Researcher: The target is the Toprim domain of the recombination protein RecR from Gloeothece citriformis, and the binder is a nanobody; residues are numbered straight along each chain.
Target sequence: QTLCVVADSRDVIALEKTREYQGKYHVLGGVISPMDGIGPEQLNISPLVRRVSQHQIKEVILAISPSVEGETTTLYVGQLLKPFTKVTRIAFGLP
Starting nanobody, our first reference: EVQLVESGGGVVQPGGSLRLSCVASRISFPLLLMAWYRQTPGNQRDWLATILLSGRTKYADSVKGRFTVSRDNAKNTVYLQMNSLRPEDTALYYCRDFLNGYWGQGTLVTVSS

In silico complex, binder last:
């Protein structure tokens, strides 16, 4: 089973339109942002780790935009998931 | 548990410059995101700048072009270069390990004529 992690539900819509991915999604509800005071505890990161650890998720694809906030979120989530599953990143929004 | 110590604060004239340092010790998790904040009496701490382990940065509009954040990962030190200082930059300046929620004790910057 493969899981695609996105920041926002609108990203699910965008990825569905590409028709390049047929698996399930996990929506974080935002990105880590010191500017906005949004830390990891305010996002659906703990539920993601629980979901991955409790199910046989063979791969997690991180599809988060490459802003400073997005890069932080990708790196943090990736480090938390490494013990449980293969983690890959879509080259989303890169030139 | 990480410990953060800021230094480099002091009194400076308007238009002057200061360089702040934040030395991290007791590190058990990579310092992926370090940030600088400042606080004036009676107000919340305001975010000023972010620097990632990679060196990638972001700035608040109020300091963009005047302040530069940098880091020396070999020394576990983050710097804030403050140029063209104004009286409204007077504040207690903090560094923060954002992902782990740790703050330094702050260093005072006073800009006065």
């Amino acid at each position: 089973q493969t899981l695609c992690v996105v920041a926002d539900s609108r990203d699910v819509i965008a990825l569905e339109k590409t028709r390049e991915y047929q698996g399930k999604y996990h929506v974080l509800g935002g990105v880590i942002s010191p500017m906005d005071g949004i830390g990891p505890e305010q996002l659906n990161i703990s539920p993601l780790v629980r979901r991955v650890s409790q199910h046989q998720i063979k791969e997690v694809i991180l599809a988060i935009s490459p802003s400073v906030e997005g890069e932080t979120t990708t790196l943090y989530v990736g480090q938390l998931l490494k013990p449980f599953t293969k983690v890959t990143r879509i080259a989303f929004g890169l030139p | 548990e990480v410990q953060l110590v800021e230094s480099g604060g002091g009194v400076v004239q308007p238009g002057g410059s200061l360089r702040l340092s934040c030395v991290a010790s007791r590190i058990s998790f990579p310092l992926l995101l370090m940030a600088w904040y400042r606080q004036t009496p009676g107000n919340q701490r305001d975010w000023l700048a972010t620097i990632l382990l990679s060196g990638r940065t972001k700035y608040a509009d109020s300091v963009k072009g005047r302040f530069t954040v940098s880091r020396d990962n070999a020394k576990n030190t983050v710097y804030l270069q403050m140029n063209s200082l104004r009286p409204e930059d007077t504040a207690l300046y903090y560094c923060r390990d954002f992902l782990n929620g740790y703050w330094g004790q702050g260093t005072l910057v006073t800009v006065s004529s």
Nothing here has been tested at the bench: the structures are computed, and so is every effect on binding. Does F98->L, in CDR3, leave the predicted affinity of the binder intact?

Modeller: No, predicted affinity drops, and by a large margin. In the reference, F98 lies against the target's I32, S33, P34, I38 and G39. With L98 the model no longer settles on a binding arrangement it trusts, so there are no new contacts to read. Leucine is still greasy, but it is smaller and has no aromatic ring, which probably leaves this loop surface poorly covered. The reference is unchanged.

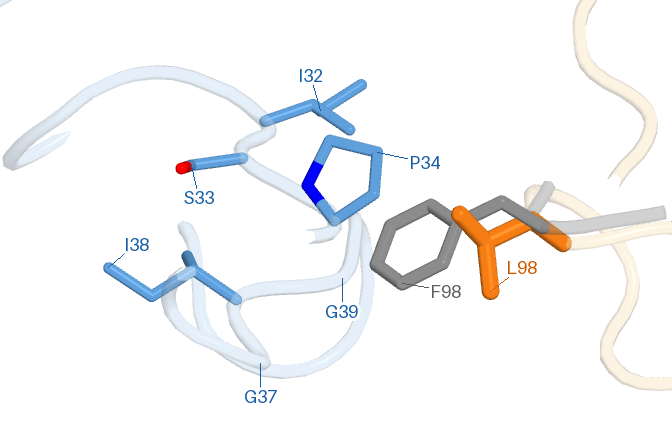
Close-up of F98->L, with the old side chain in gray, the new one in orange and the target's I32, S33, P34, G37, I38 and G39 in blue. Here and below, any dashes link polar atoms that lie close in one sampled model; only those that persist from model to model count as bonds in the text.

Researcher: Imagine a mutant that differs from the reference only by L33->N, in CDR1. How would its predicted affinity for the target compare?

Modeller: Much lower than the reference. L33 rests on the target's P34 and T72, a largely nonpolar contact. N33 gives no dependable predicted complex. The likely reason is polarity: asparagine's amide prefers water or a hydrogen-bonding partner, and P34's side chain offers none. The mutation is not kept.

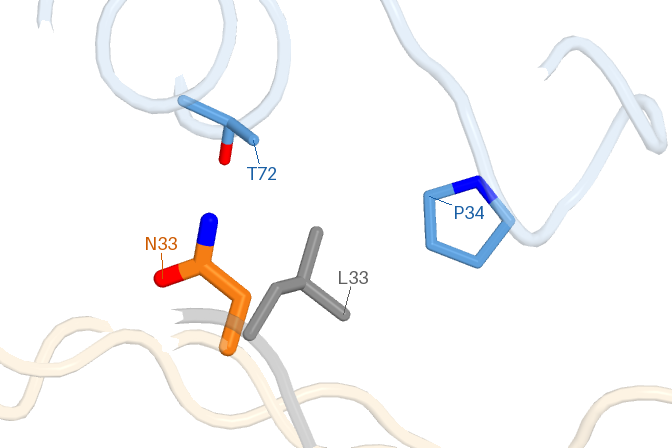
Close-up of L33->N, with the mutant laid onto the earlier design's pose and the target's P34 and T72 drawn.

Researcher: I would be grateful to learn whether the T57->L mutant, changed in CDR2, is expected to keep, gain or lose binding to the target.

Modeller: Likely to keep it; the prediction is about level with the reference. T57 sits at the margin of the interface, only just reaching the target's V68, and L57 does no more than that. The extra greasy surface apparently finds nothing to cover, which would explain the flat result. With no gain, the reference keeps T57.

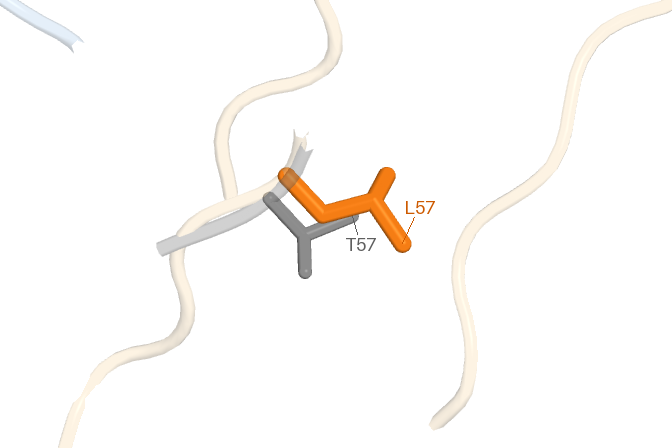
Close-up of T57->L, where no target residue is close enough to be drawn.

Researcher: Say we engineered L52->I into the binder, also in CDR2. Gain, loss, or no real change in predicted binding?

Modeller: Gain, and a large one by prediction. Both L52 and I52 pack against the target's V68 and E71, and the only other listed change is a small loss: K58 no longer touches V68. So the contacts don't explain the size of the improvement. Isoleucine matches leucine in size and greasiness but branches closer to the backbone, and that shape may suit the spot better. L52->I is carried forward, and the reference now has I52.

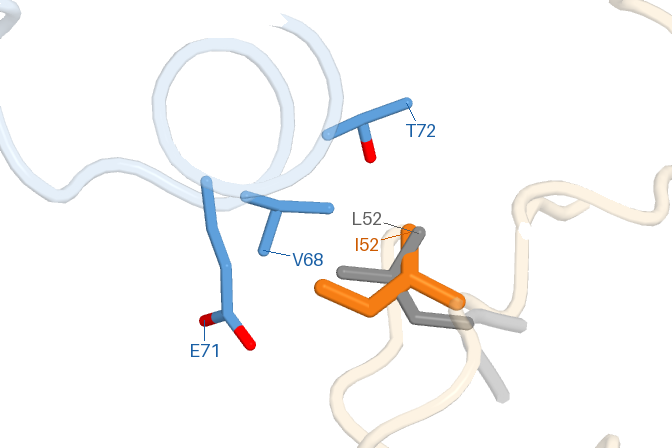
Close-up of L52->I, with the target's V68, E71 and T72 drawn.

Researcher: After F98->Y, does the binder bind the target more or less avidly in the model?

Modeller: Apparently neither; predicted binding looks unchanged. Y98 keeps the ring against the target's I32, S33, P34 and I38, though its contact with G39 goes. Its side chain also gains hydrogen bonds to the backbone of S33 and I38. Tyrosine is essentially phenylalanine with a hydroxyl, so the aromatic packing can survive while a polar group is added. Here the new bonds bring no visible net benefit, and the reference keeps F98.

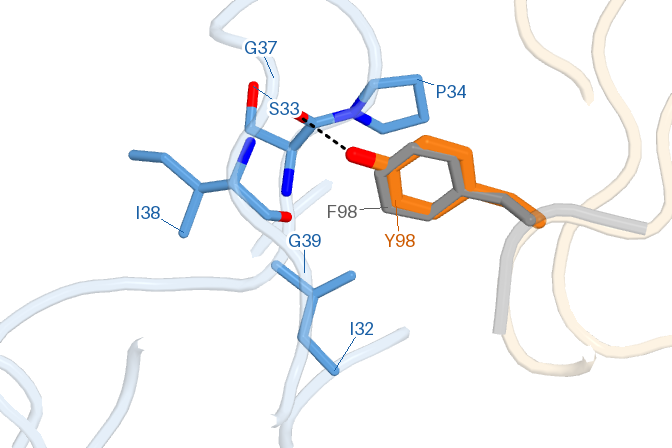
Close-up of F98->Y, with the target's I32, S33, P34, G37, I38 and G39 drawn.

Researcher: Is the predicted effect of S54->R + F98->Y on affinity positive, negative, or null? That pairs a CDR2 mutation with the CDR3 one.

Modeller: Negative, a plain predicted loss. S54 makes a hydrogen bond to the target's E71; R54 replaces it with a salt bridge and packing on the same residue. Y98 packs as F98 did and again bonds to the backbone of S33 and I38. Elsewhere, the binder's F29 picks up Y76, while I52 lets go of V68. F98->Y alone was about neutral in this same reference, so suspicion falls on S54->R or on the combination, but S54->R was not tried alone. Arginine's bulk may be what disturbs I52. Neither mutation is kept.

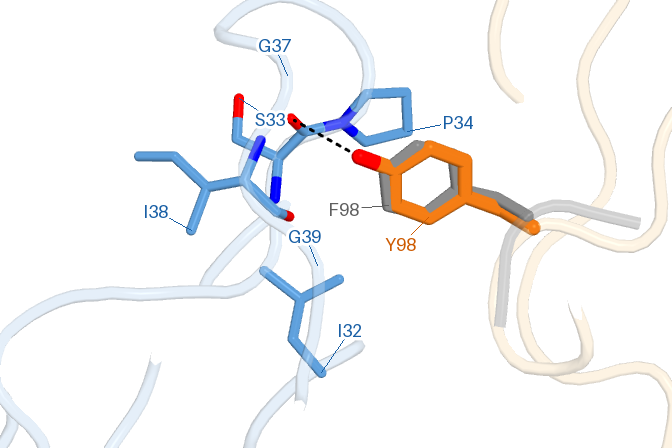
Close-up of F98->Y in the double mutant, with the target's I32, S33, P34, G37, I38 and G39 drawn.

Researcher: Does L33->F + S54->P leave the predicted affinity of the binder intact?

Modeller: No, it drops heavily in the prediction. The reference has L33 on the target's P34 and T72, and S54 hydrogen-bonded to E71. The double mutant yields no complex the model can vouch for. Proline's side chain cannot make the hydrogen bond that serine's does, and phenylalanine is bulkier than leucine; either could be harmful. The two were changed together, so the blame can't be divided. The reference stands.

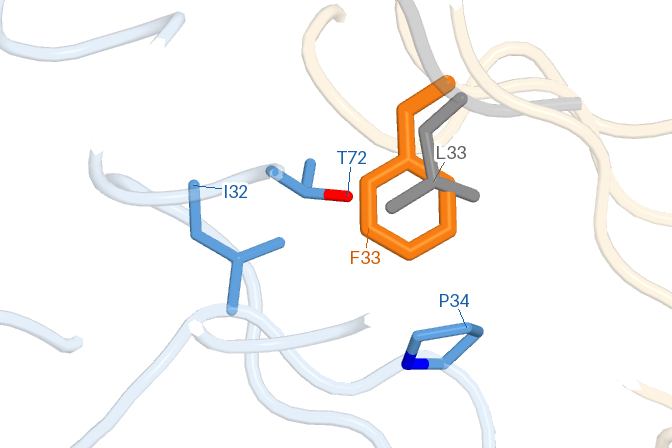
Close-up of L33->F in the double mutant, with the target's I32, P34 and T72 drawn.

Researcher: Imagine a mutant that differs from the reference only by I52->M. How would its predicted affinity compare?

Modeller: Much lower than the reference. I52 packs on the target's V68 and E71, and with M52 the model loses confidence in any bound arrangement. Methionine is also nonpolar, so greasiness alone isn't enough here. Its longer, unbranched and more flexible chain is a plausible reason. I52 stays.

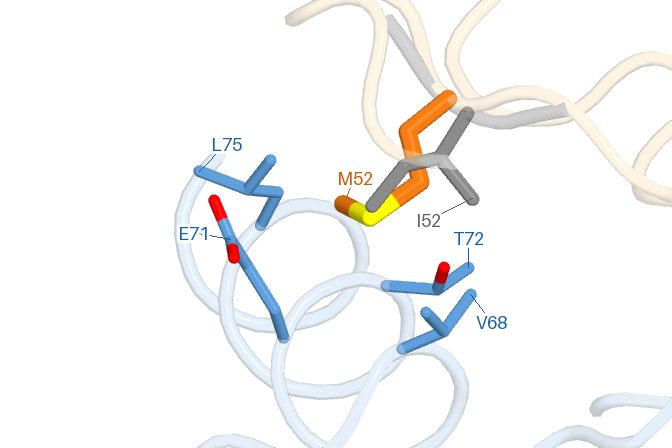
Close-up of I52->M, with the target's V68, E71, T72 and L75 drawn.

Researcher: I would be grateful to learn whether the L32->Y mutant, changed in CDR1, is expected to keep, gain or lose binding.

Modeller: Likely to lose binding, by a plain margin. L32 packs on the target's Y76. Y32 leans instead on L75 and Q79 and hydrogen-bonds to Q79, while the binder's F29 takes up contact with Y76. On paper that is more contact, not less, so the list doesn't account for the loss. Perhaps the larger, more polar side chain forces a less favorable fit. L32 is retained.

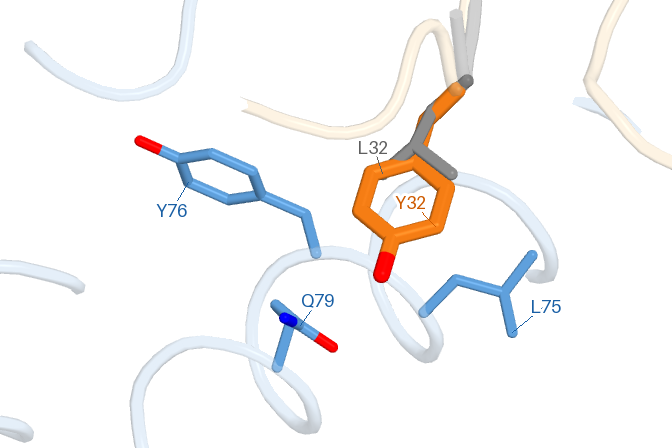
Close-up of L32->Y, with the target's L75, Y76 and Q79 drawn.

Researcher: Say we engineered F98->W into the binder. Gain, loss, or no real change in predicted binding?

Modeller: Loss, and a large one. W98 still covers the target's I32, P34, I38 and G39 and adds G37, but it gives up S33. Around it, W47 comes off P34, while F29 reaches Y76 and L80 and P30 reaches Q79. The binder seems to have shifted to house the larger ring system, so tryptophan's size is the likely problem. F98 remains in the reference.

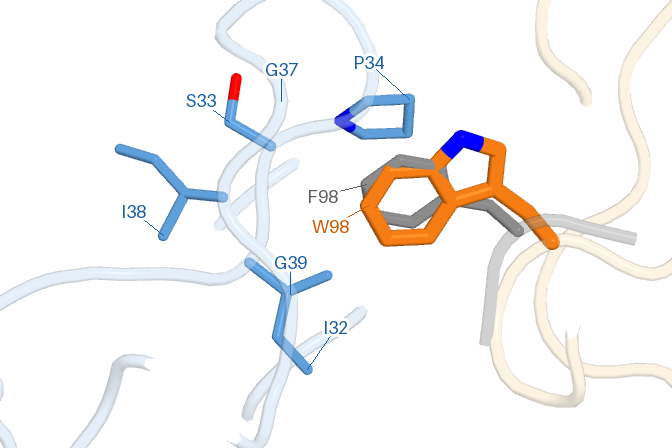
Close-up of F98->W, with the target's I32, S33, P34, G37, I38 and G39 drawn.

Researcher: After L99->F, next door in CDR3, does the binder bind the target more or less avidly in the model?

Modeller: Less avidly, it seems; the predicted loss is plain. L99 packs on the target's I32, P40 and Y76, and F99 holds all three and adds T72. F29 and P30 also gain contacts, with Y76 and Q79. The cost appears elsewhere: I52 leaves V68, and F98 leaves S33 and I38. A bulkier residue at 99 probably pushes its neighbors out of place. L99 stays.

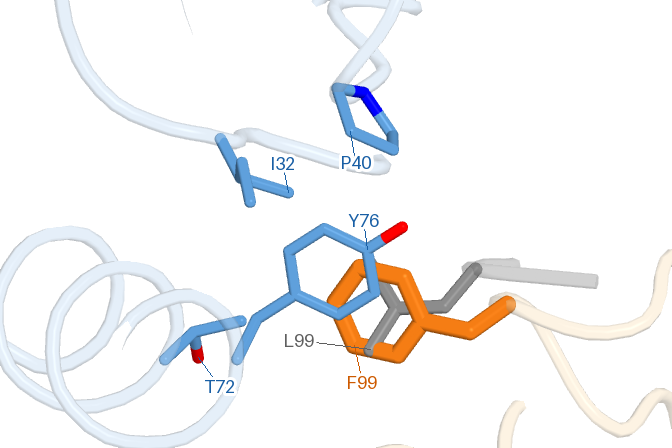
Close-up of L99->F, with the target's I32, P40, T72 and Y76 drawn.

Researcher: Is the predicted effect of L33->M on affinity positive, negative, or null?

Modeller: Positive, a plain predicted gain. M33 rests on the same two target residues as L33, P34 and T72. Around it, A35 and T50 now touch P34 and F98 touches G37, although L32 loses Y76. Methionine is nonpolar like leucine but longer and more flexible, which may let the binder settle more closely around P34. L33->M joins L52->I, so the reference now carries M33 and I52.

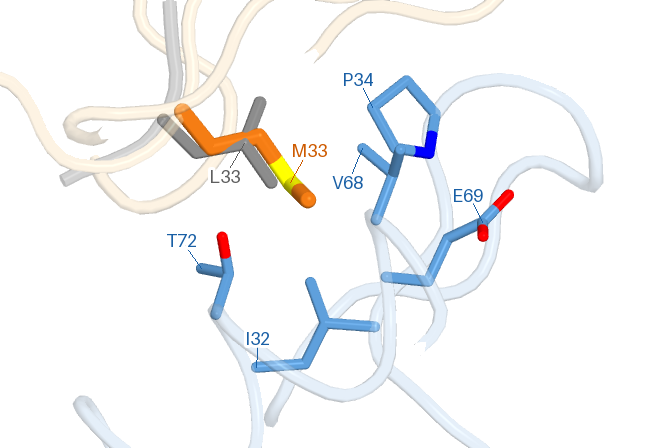
Close-up of L33->M, with the target's I32, P34, V68, E69 and T72 drawn.

Researcher: Does F98->W leave the predicted affinity intact in this new reference?

Modeller: No, predicted affinity drops sharply. F98 now packs on the target's I32, S33, P34, G37, I38 and G39. With W98, no trustworthy complex emerges at all. M33 does not make room for tryptophan, and its bulk is again the likely obstacle. The reference is unchanged.

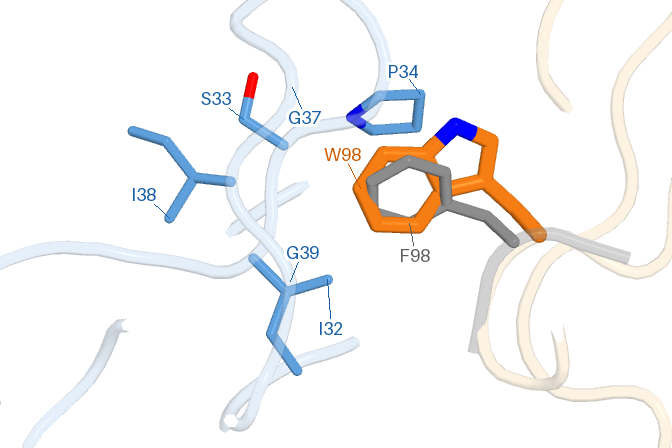
Close-up of F98->W in the reference carrying M33 and I52, with the target's I32, S33, P34, G37, I38 and G39 drawn.

Researcher: Imagine a mutant that differs from the reference only by L32->M + R56->L, in CDR1 and CDR2. How would its predicted affinity compare?

Modeller: Lower than the reference, by a plain margin. M32 gains packing on the target's L75 and Y76, where L32 had only grazed T72 and Q79. R56, however, makes a salt bridge with E71, hydrogen-bonds to the backbone of P66 and packs on V68; L56 merely brushes V68. S54 also loses its hydrogen bond to E71, while K58 gains V68. Losing a positive charge beside an acidic residue is the likelier cause, but the mutations were not separated. Both are dropped.

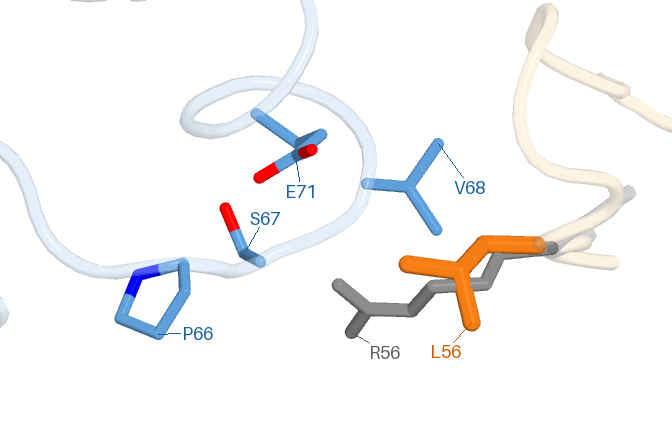
Close-up of R56->L in the double mutant, with the target's P66, S67, V68 and E71 drawn.

Researcher: I would be grateful to learn whether the F98->Y + L99->I mutant is expected to keep, gain or lose binding.

Modeller: Likely to gain binding, by a plain margin. Y98 keeps most of F98's packing, losing only G37, and its side chain hydrogen-bonds to the backbone of the target's S33 and I38. I99 holds I32 and Y76 but gives up P40, and L32 regains Y76. F98->Y alone was neutral before M33 was present, and L99->I has not been tried alone, so the credit belongs to the pair. Both are carried forward: the reference now has M33, I52, Y98 and I99.

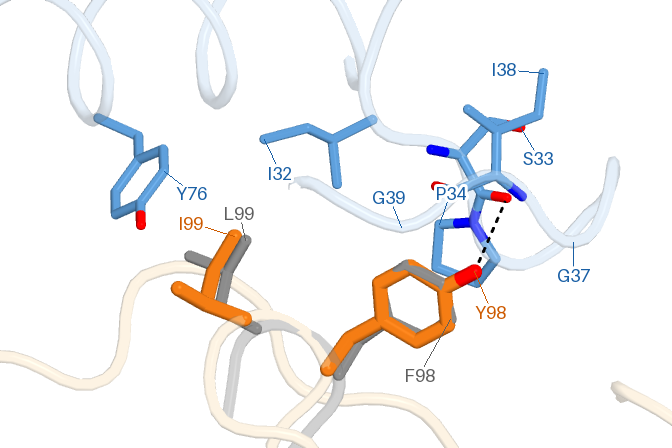
Close-up of F98->Y + L99->I, with the target's I32, S33, P34, G37, I38, G39 and Y76 drawn.

Researcher: Say we engineered A35->L into the binder, in CDR1. Gain, loss, or no real change in predicted binding?

Modeller: Loss, of plain size. A35 and L35 both pack on the target's P34, but with leucine W47 and T50 come away from P34 and K58 stops packing on E69. F29 gains Y76 and Q79, and K58 gains V68, without making up for it. The larger side chain probably crowds out the others that share P34. A35 stays.

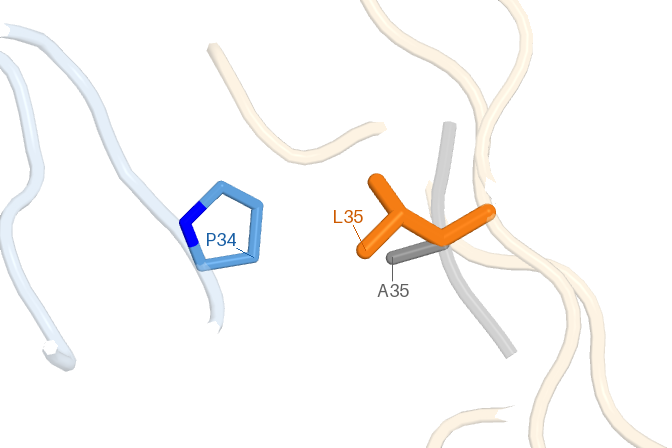
Close-up of A35->L, with the target's P34 drawn.

Researcher: Which design stands at the end?

Modeller: The last reference, with L33->M, L52->I, F98->Y and L99->I. It is predicted to bind far better than the starting nanobody, with a confident modelled interface.
Final sequence: EVQLVESGGGVVQPGGSLRLSCVASRISFPLLMMAWYRQTPGNQRDWLATIILSGRTKYADSVKGRFTVSRDNAKNTVYLQMNSLRPEDTALYYCRDYINGYWGQGTLVTVSS

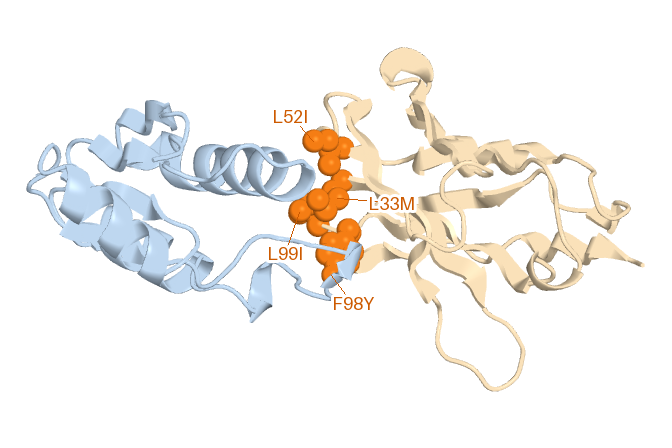
The whole final complex, with the target in pale blue, the binder in pale orange and the side chains that differ from the start as orange spheres.

Researcher: What does this target want from a binder?

Modeller: The predictions favor a greasy, closely fitted center with positive charge at one side. Position 98 wants a single aromatic ring over the target's I32 to G39 loop: phenylalanine or tyrosine serves, while leucine is too little and tryptophan too much. Position 33 wants a flexible nonpolar chain on P34 and T72, methionine over leucine, and not asparagine. Position 52 wants isoleucine against V68 and E71; leucine is weaker and methionine fails.

At 99, leucine or isoleucine suits I32 and Y76 and phenylalanine is worse, though isoleucine was tried only alongside Y98. At 32, leucine is favored over tyrosine, and methionine remains unresolved. Position 35 should stay small, so that W47 and T50 can share P34.

Near the acidic E69 and E71, the models favor keeping K58 and R56, which form salt bridges with them, and S54, which hydrogen-bonds to E71. The evidence at 54 and 56 comes only from double mutants, and K58 was never varied. Position 57 seems to matter little. The main things to avoid are a polar side chain facing P34 and extra bulk in the packed center, even when it appears to add contacts.